# Designing a minibinder against coenzyme PQQ synthesis protein D

An exposed β-sheet poses a chemical problem: its greasy side chains lie beside polar backbone groups, and a binder must cover the first without stranding the second. Our target, coenzyme PQQ synthesis protein D from Calidithermus, presents such a surface, bordered by loops and helices.

Target sequence: MMEHTLDLLRQRPTLIEHAVINEDESGAITVLNPVTGKVFVINDVGRRVLELSDGNRSLEQIIVAVCEEFAQADPDLVRRDVQDFVAGCLAAQLLQA

The 63-residue starting binder has an extended N-terminal loop followed by two helices.

Starting sequence: SRDLLKEFLFELKDYSPGKVEKIRKMYKEVLKAEDEEEKRRKLAEFQKEARKIIKPLLKEARQ

Folding the sequences together gives this model.
């Protein structure tokens, strides 16, 4: 977690240019970072977070959108998990803010 | 005990270092291209090669 959690919520994360996303027939999803060459497995919530991360939404706005879209999930869990996911993606250079 | 983060972001670390380096080099060539048509061509080749590499990784990760 970043030292300043409130600062993270105000950031407007952007998926790096030319990230390569692939989904297989079972719904499993990979993302390749073209700069680092690293490959990550994500789930459908994570894919939606990356799609919303276009530089036009704060992290807070992304969390609200995910909570609305995945309404069956506990919103406190969504908030925590999305923050952790975005922090991980920033560390992996998949997202820029 | 039910966690949305389970497999939320998992790096495939067993993926070959040679393929990592190939991908990084191909993308660097995309970024270096100054001619727009050449850049589009190199980007298309990069995307094609990247998809070839990552497709089988999903099969390996599930085993």
């Amino acid at each position: 977690m970043m030292e300043h959690t409130l600062d993270l919520l105000r950031q407007r994360p952007t998926l790096i240019e030319h990230a390569v996303i692939n989904e297989d027939e079972s719904g499993a999803i990979t993302v390749l970072n073209p700069v680092t060459g690293k490959v990550f497995v994500i789930n459908d919530v994570g894919r939606r977070v990356l799609e919303l991360s276009d530089g036009n939404r704060s992290l807070e706005q992304i969390i609200v959108a995910v909570c609305e879209e995945f309404a069956q999930a506990d919103p406190d869990l969504v908030r925590r998990d999305v923050q952790d996911f975005v922090a991980g993606c920033l560390a992996a250079q998949l997202l820029q803010a | 005990s039910r966690d949305l983060l389970k497999e939320f972001l998992f790096e495939l670390k067993d993926y070959s270092p040679g393929k990592v380096e190939k991908i990084r080099k191909m993308y660097k060539e995309v970024l270096k291209a100054e001619d727009e048509e050449e850049k589009r061509r190199k980007l298309a080749e990069f995307q094609k090669e990247a998809r070839k590499i990552i497709k089988p990784l999903l099969k390996e990760a599930r085993q």

All structures and binding effects here are computed, not measured. Mutations are always in the binder, and each mutant is compared with the reference, the best design so far.

## The helices and their surroundings

Would valine 20 to alanine with arginine 62 to lysine mature affinity? No, predicted affinity stays flat, and the reference stands. In the first helix, Ala20 only grazes the target's Gly37, which valine rested against. In the second, Lys62 keeps the salt bridge to target Asp24 and adds a hydrogen bond to target Ser26.

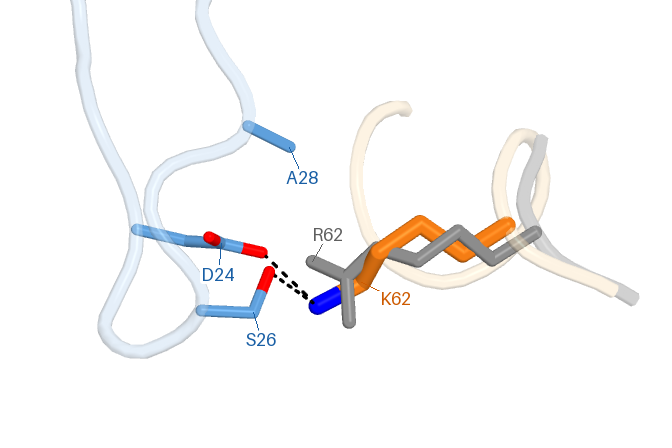
Arginine 62 to lysine near target Asp24, Ser26 and Ala28, with the old side chain gray, the new one orange and target residues blue. The close-ups each come from a single predicted structure, whose polar contacts are dashed; only those that persist from model to model count as bonds in the text.

Should arginine 2 to methionine with arginine 24 to alanine keep, gain or lose binding? A large loss is predicted. Binder Arg2 had little contact, but Arg24 lay against target Thr36 and hydrogen-bonded to the backbone of target Val35. Alanine can do neither, making it the likelier culprit.

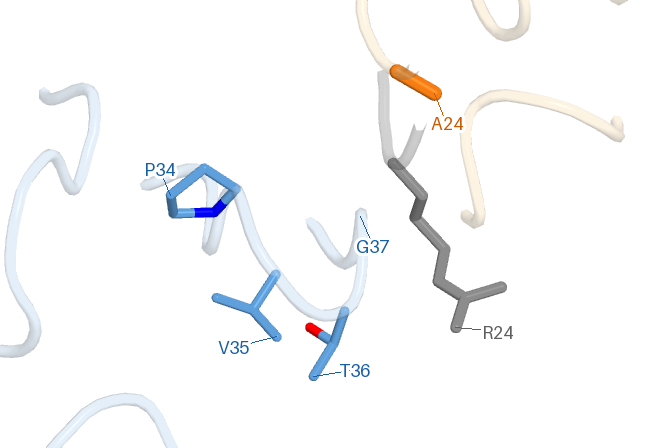
Arginine 24 to alanine beside target Pro34, Val35, Thr36 and Gly37.

Does tyrosine 15 to tryptophan with arginine 62 to lysine impair binding? Yes, predicted binding falls. The bulkier loop residue largely loses tyrosine's contact with target Val39, and this time Lys62 makes no lasting contact. Lysine was tolerated earlier, which casts suspicion on tryptophan.

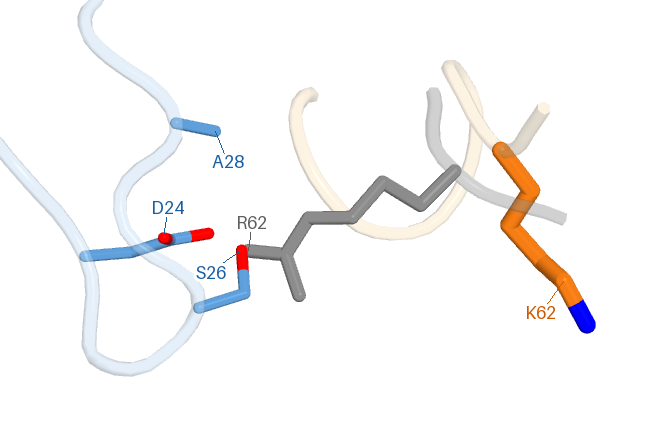
Arginine 62 to lysine near target Asp24, Ser26 and Ala28.

Would leucine 5 to alanine with arginine 62 to phenylalanine leave binding unaffected? Yes, essentially, in the prediction, so the reference stays. Ala5 gives up leucine's packing and backbone hydrogen bond with target Asp81, and Phe62 cannot form the salt bridge to target Asp24. Neither interaction appears essential.

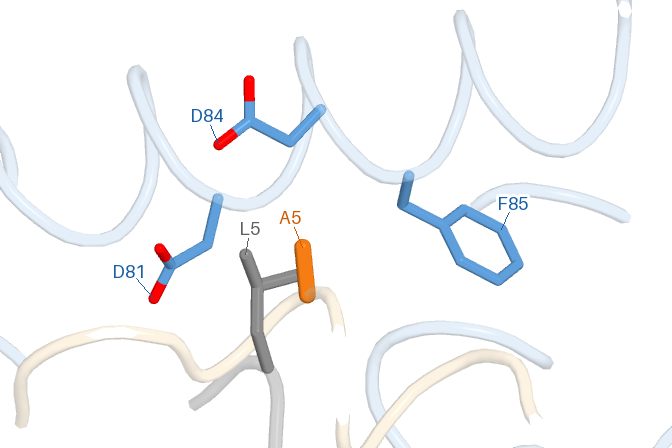
Leucine 5 to alanine near target Asp81, Asp84 and Phe85.

What is the net effect of leucine 43 to histidine with leucine 58 to tyrosine? A large predicted loss. In the second helix, Leu43 covered target His18, and Leu58 covered target Asp24, Ala28 and Thr30. More polar rings may suit these spots poorly, but the mutant's placement is too uncertain to interpret.

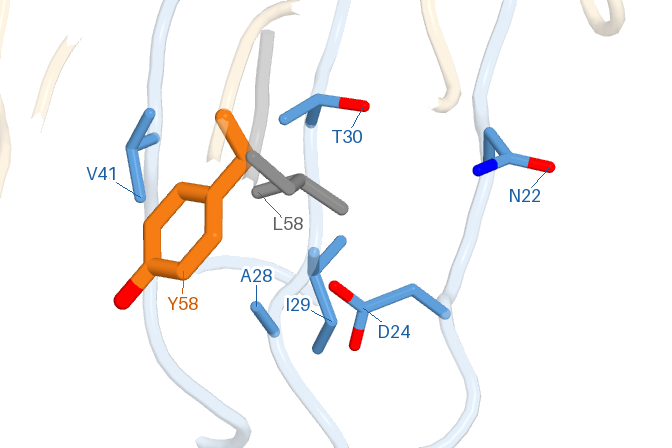
Leucine 58 to tyrosine near target Asp24, Ala28, Thr30 and Val41.

## The N-terminal loop

Could leucine 4 to isoleucine, glutamate 7 to tyrosine and valine 20 to threonine boost binding? Yes, predicted binding rises, and this mutant becomes the reference. Ile4 keeps its backbone hydrogen bonds to target Asn43 and Asp81 and newly reaches target Val45 and Ala73. Tyr7 lies against target Phe40 and Phe85, where glutamate contributed little, while Thr20 leaves target Gly37. The loop also gains backbone pairing with target Val39 and Val41. Better hydrophobic coverage may explain the gain, though the three mutations cannot be separated.

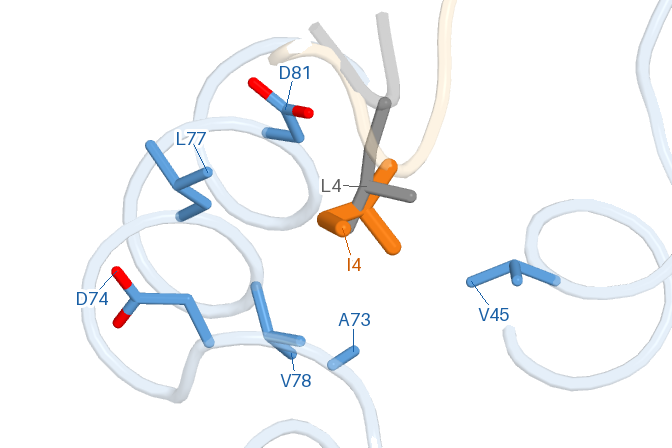
Leucine 4 to isoleucine among target Val45, Ala73, Leu77, Val78 and Asp81.

Would arginine 2 to tryptophan, leucine 5 to tyrosine and tyrosine 7 to phenylalanine mature affinity? No, they erode predicted affinity. The binder shifts: Trp2 spreads over the target's Phe70–Asp81 region, Tyr5 hydrogen-bonds to target Gln72, and Phe7 leaves target Phe40 for the Val45 area that Leu5 occupied. Binder Ile4 loses its hydrogen bond to target Asn43. The new contacts apparently fail to repay the rearrangement.

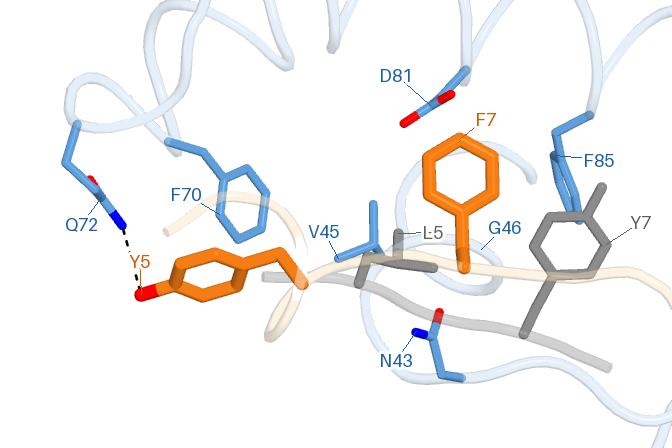
Leucine 5 to tyrosine and tyrosine 7 to phenylalanine near target Val45, Phe70, Gln72 and Phe85, with the old binder overlaid on the new pose.

## The second helix

Should leucine 43 to methionine, phenylalanine 46 to tyrosine and leucine 58 to phenylalanine keep, gain or lose binding? A large loss is expected. Met43 lets go of target His18, although Tyr46 hydrogen-bonds to that residue's backbone while still covering target Val20 and Pro34. Phe58 trades target Thr30 for Ala28. Both mutants that replace Leu43 and Leu58 have fared badly, suggesting that at least one leucine matters.

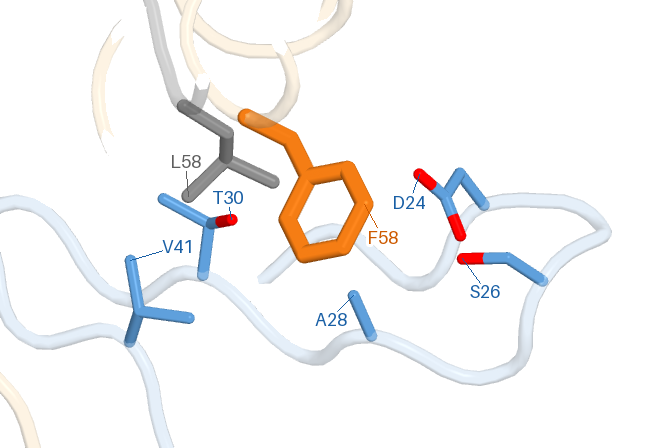
Leucine 58 to phenylalanine near target Asp24, Ala28, Thr30 and Val41.

Does isoleucine 54 to methionine with glutamate 60 to isoleucine impair binding? No, predicted binding improves, and both mutations enter the reference. Ile54 touched target Thr30 and Leu32; the longer, flexible methionine also reaches target Val20 and Asn22. Position 60 makes no lasting contact either way, so fuller coverage of the sheet is the more plausible explanation.

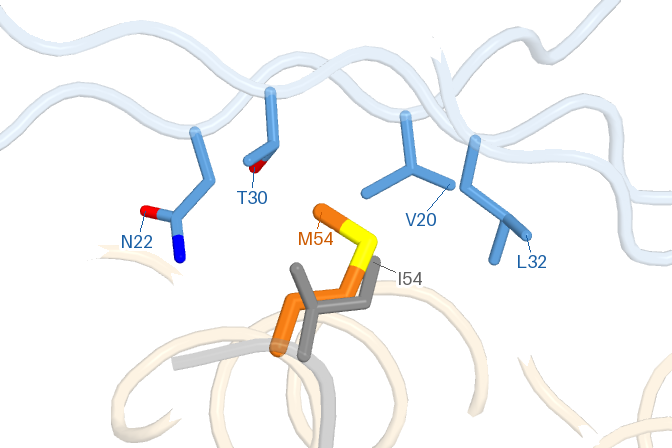
Isoleucine 54 to methionine over target Val20, Asn22, Thr30 and Leu32.

## The loop and helices around the sheet

Would leucine 5 to lysine with lysine 28 to arginine leave binding unaffected? Yes, the prediction hardly moves, and the reference stays. Lys5 abandons target Val45, Gly46 and Phe85, while position 28 remains out of contact. As the binder shifts, its Leu9 picks up target Phe85, Gly88 and Cys89, perhaps compensating.

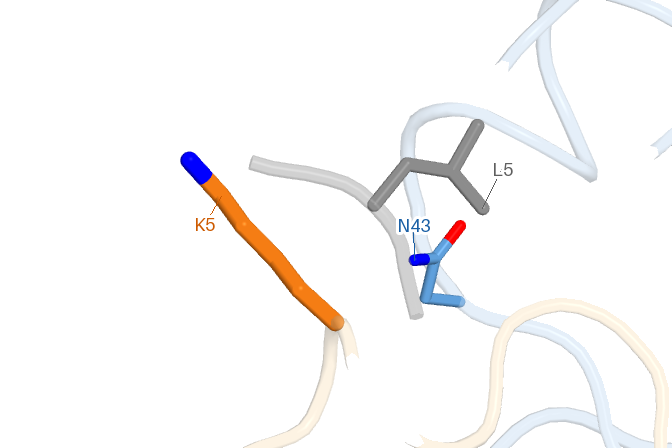
Leucine 5 to lysine near target Asn43, with the old binder overlaid on the new pose.

What is the net effect of tyrosine 27 to glutamine with leucine 43 to isoleucine? A large loss in modelled binding. Both original residues covered target His18, and tyrosine also hydrogen-bonded to it. Gln27 holds only target Pro34, and Ile43 just brushes target Val20. Uncovering the histidine is a likely cause.

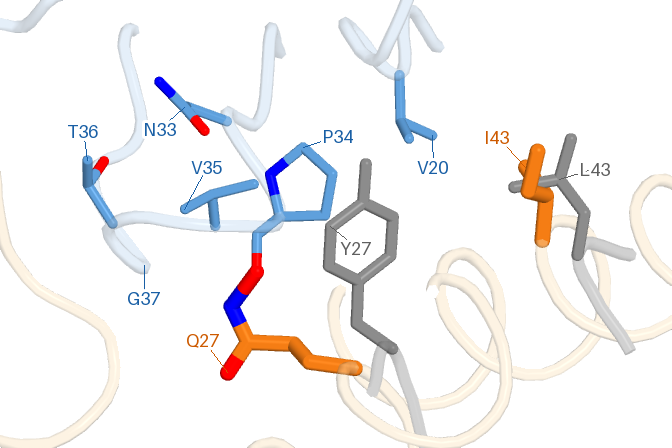
Tyrosine 27 to glutamine and leucine 43 to isoleucine near target Val20, Pro34 and Val35, with the old binder overlaid on the new pose.

Could arginine 2 to tyrosine with tyrosine 7 to phenylalanine boost binding? No, predicted binding weakens. Tyr2 gains target Ala73 and Val78, but Phe7 again leaves target Phe40 for the Val45 area. The missing hydroxyl may let the ring settle there, though both Phe7 mutants also carry an aromatic residue at position 2.

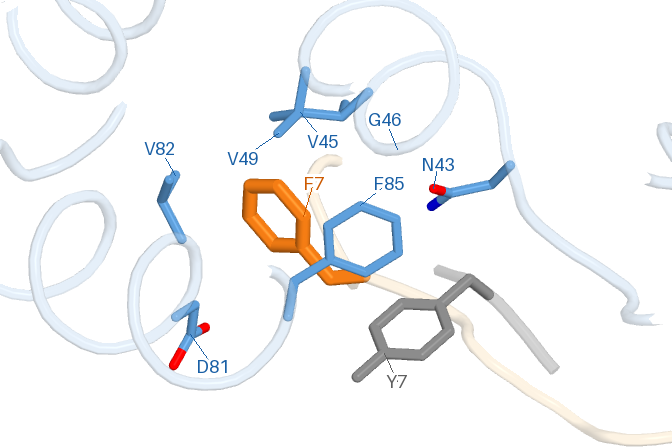
Tyrosine 7 to phenylalanine near target Val45, Asp81, Val82 and Phe85, with the old binder overlaid on the new pose.

Would tyrosine 27 to tryptophan with methionine 54 to glutamine mature affinity? No, predicted affinity drops sharply. Trp27 still touches target His18 but loses the hydrogen bond to it and the contact with target Pro34. Gln54 hydrogen-bonds to target Thr30 and the backbone of target Val20 and Leu32. Those bonds may not repay stripping water from an amide on this greasy patch.

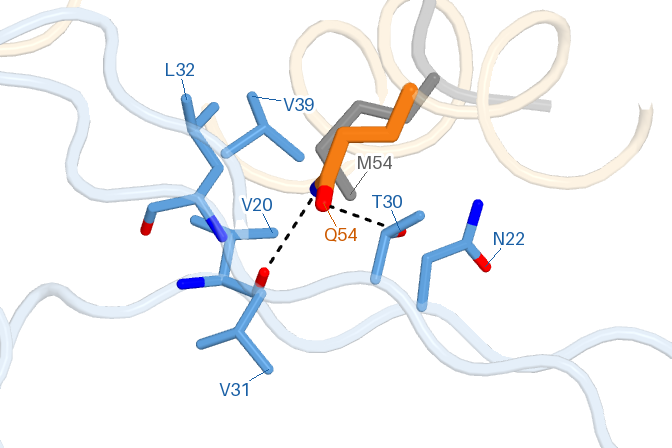
Methionine 54 to glutamine over target Val20, Asn22, Thr30 and Leu32.

## Along the strand edge

Should lysine 6 to methionine with leucine 9 to phenylalanine keep, gain or lose binding? It is predicted to lose binding. Met6 forms a backbone hydrogen bond with target Asn43, which lysine only skimmed, and Phe9 adds target Lys38 to leucine's contact with target Phe40. These apparent gains do not explain the decline.

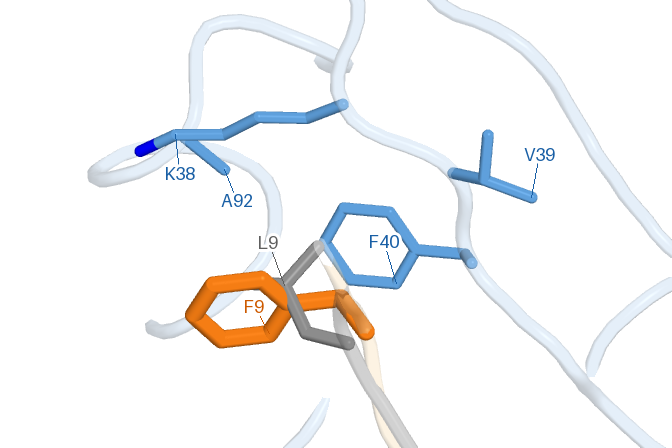
Leucine 9 to phenylalanine near target Lys38, Val39, Phe40 and Ala92.

Does phenylalanine 8 to methionine with proline 56 to alanine impair binding? No, predicted binding improves, making this the reference. Met8 gives up phenylalanine's packing and backbone pairing with target Val41, but the binder shifts and its Leu9 settles against target Phe85, Gly88 and Cys89. Position 56 stays out of contact, although removing proline may steady the second helix. Either mutation could be responsible.

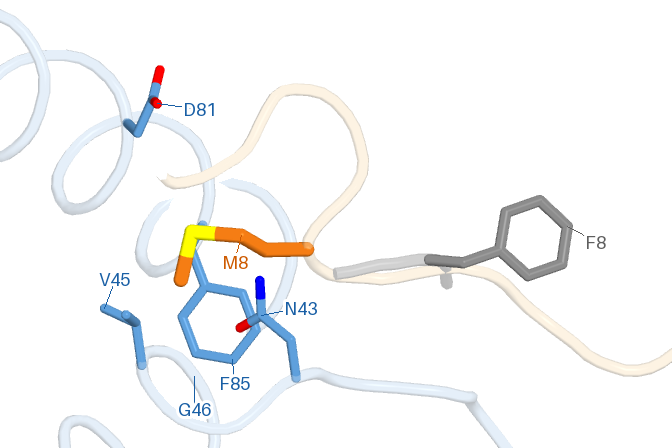
Phenylalanine 8 to methionine near target Asn43, Val45, Asp81 and Phe85, with the old binder overlaid on the new pose.

Would leucine 5 to lysine, lysine 6 to asparagine and isoleucine 53 to leucine leave binding unaffected? Yes, predicted binding is about level, so the reference holds. All three positions had little or no contact. Lys5 now meets target Leu77 and Leu53 meets target Val39, while Asn6 stays clear, suggesting a tolerant periphery.

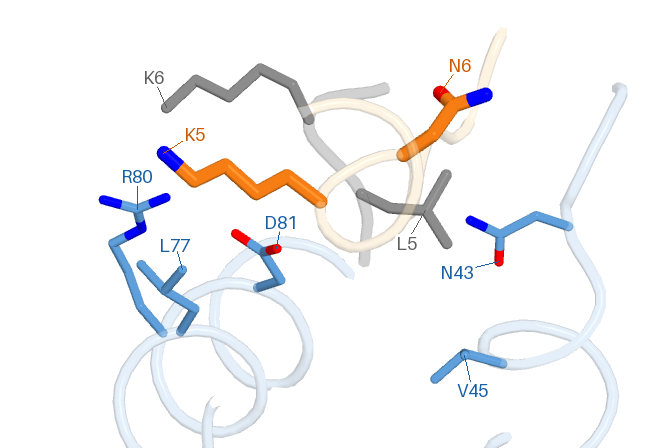
Leucine 5 to lysine and lysine 6 to asparagine near target Asn43, Leu77, Arg80 and Asp81.

What is the net effect of phenylalanine 10 to tryptophan, threonine 20 to leucine and alanine 50 to tryptophan? A large predicted loss. Trp10 switches backbone partner from target Val41 to Val39, and Leu20 loosens threonine's contact with target Gly37. Trp50 trades target Val20 for Val39, possibly too bulky where alanine fitted closely. The binder shifts, and its Leu9 loses target Phe85, Gly88 and Cys89.

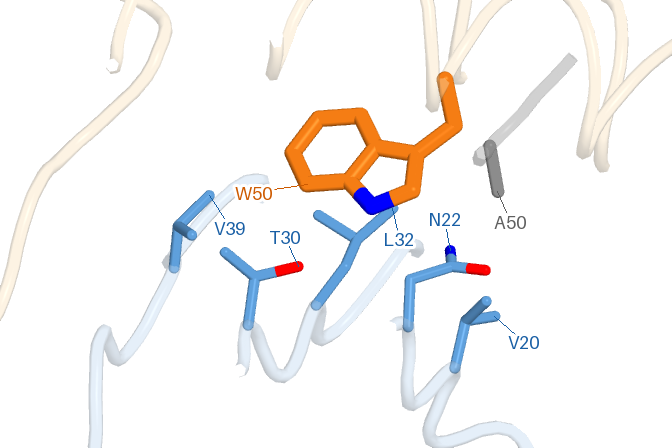
Alanine 50 to tryptophan near target Val20, Leu32 and Val39.

## What this target wants

The best design carries Ile4, Tyr7, Met8, Thr20, Met54, Ala56 and Ile60. Its interface is confidently modelled, and it is predicted to bind far better than the starting design.

Final sequence: SRDILKYMLFELKDYSPGKTEKIRKMYKEVLKAEDEEEKRRKLAEFQKEARKIMKALLKIARQ

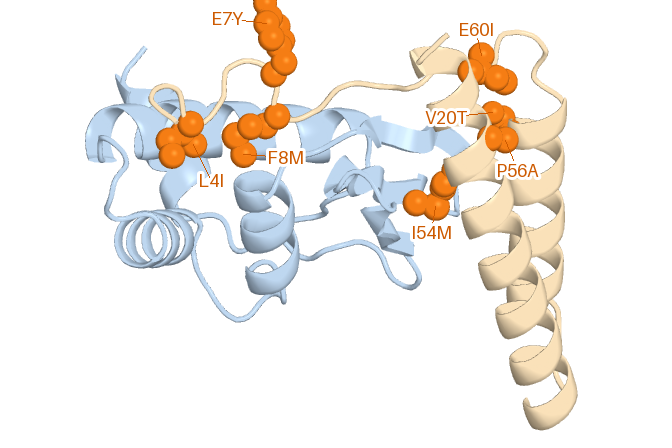
The final complex, with the target pale blue, the binder pale orange and side chains that differ from the start as orange spheres.

The predictions favor a loop that pairs its backbone with the target's strand, through binder Phe10 to target Val41 and binder Leu12 to target Val39. They also favor aliphatic side chains in that loop: Ile4 against target Val45 and Ala73, and Leu9 against target Phe40, Phe85, Gly88 and Cys89.

In the binder's helices, they favor Tyr27 and Leu43 around target His18, and the long Arg24 beside target Thr36. Over target Val20 and Leu32, they favor aromatic Phe46, small Ala50 and flexible, nonpolar Met54. Binder positions 5 and 62 appear more forgiving.

Although mutations were always tested in groups, the predictions argue against disturbing the residues around target His18, making binder position 54 polar, enlarging positions 9, 15, 50 or 58, and combining an aromatic residue at position 2 with Phe7. Extra contacts alone do not ensure better predicted binding.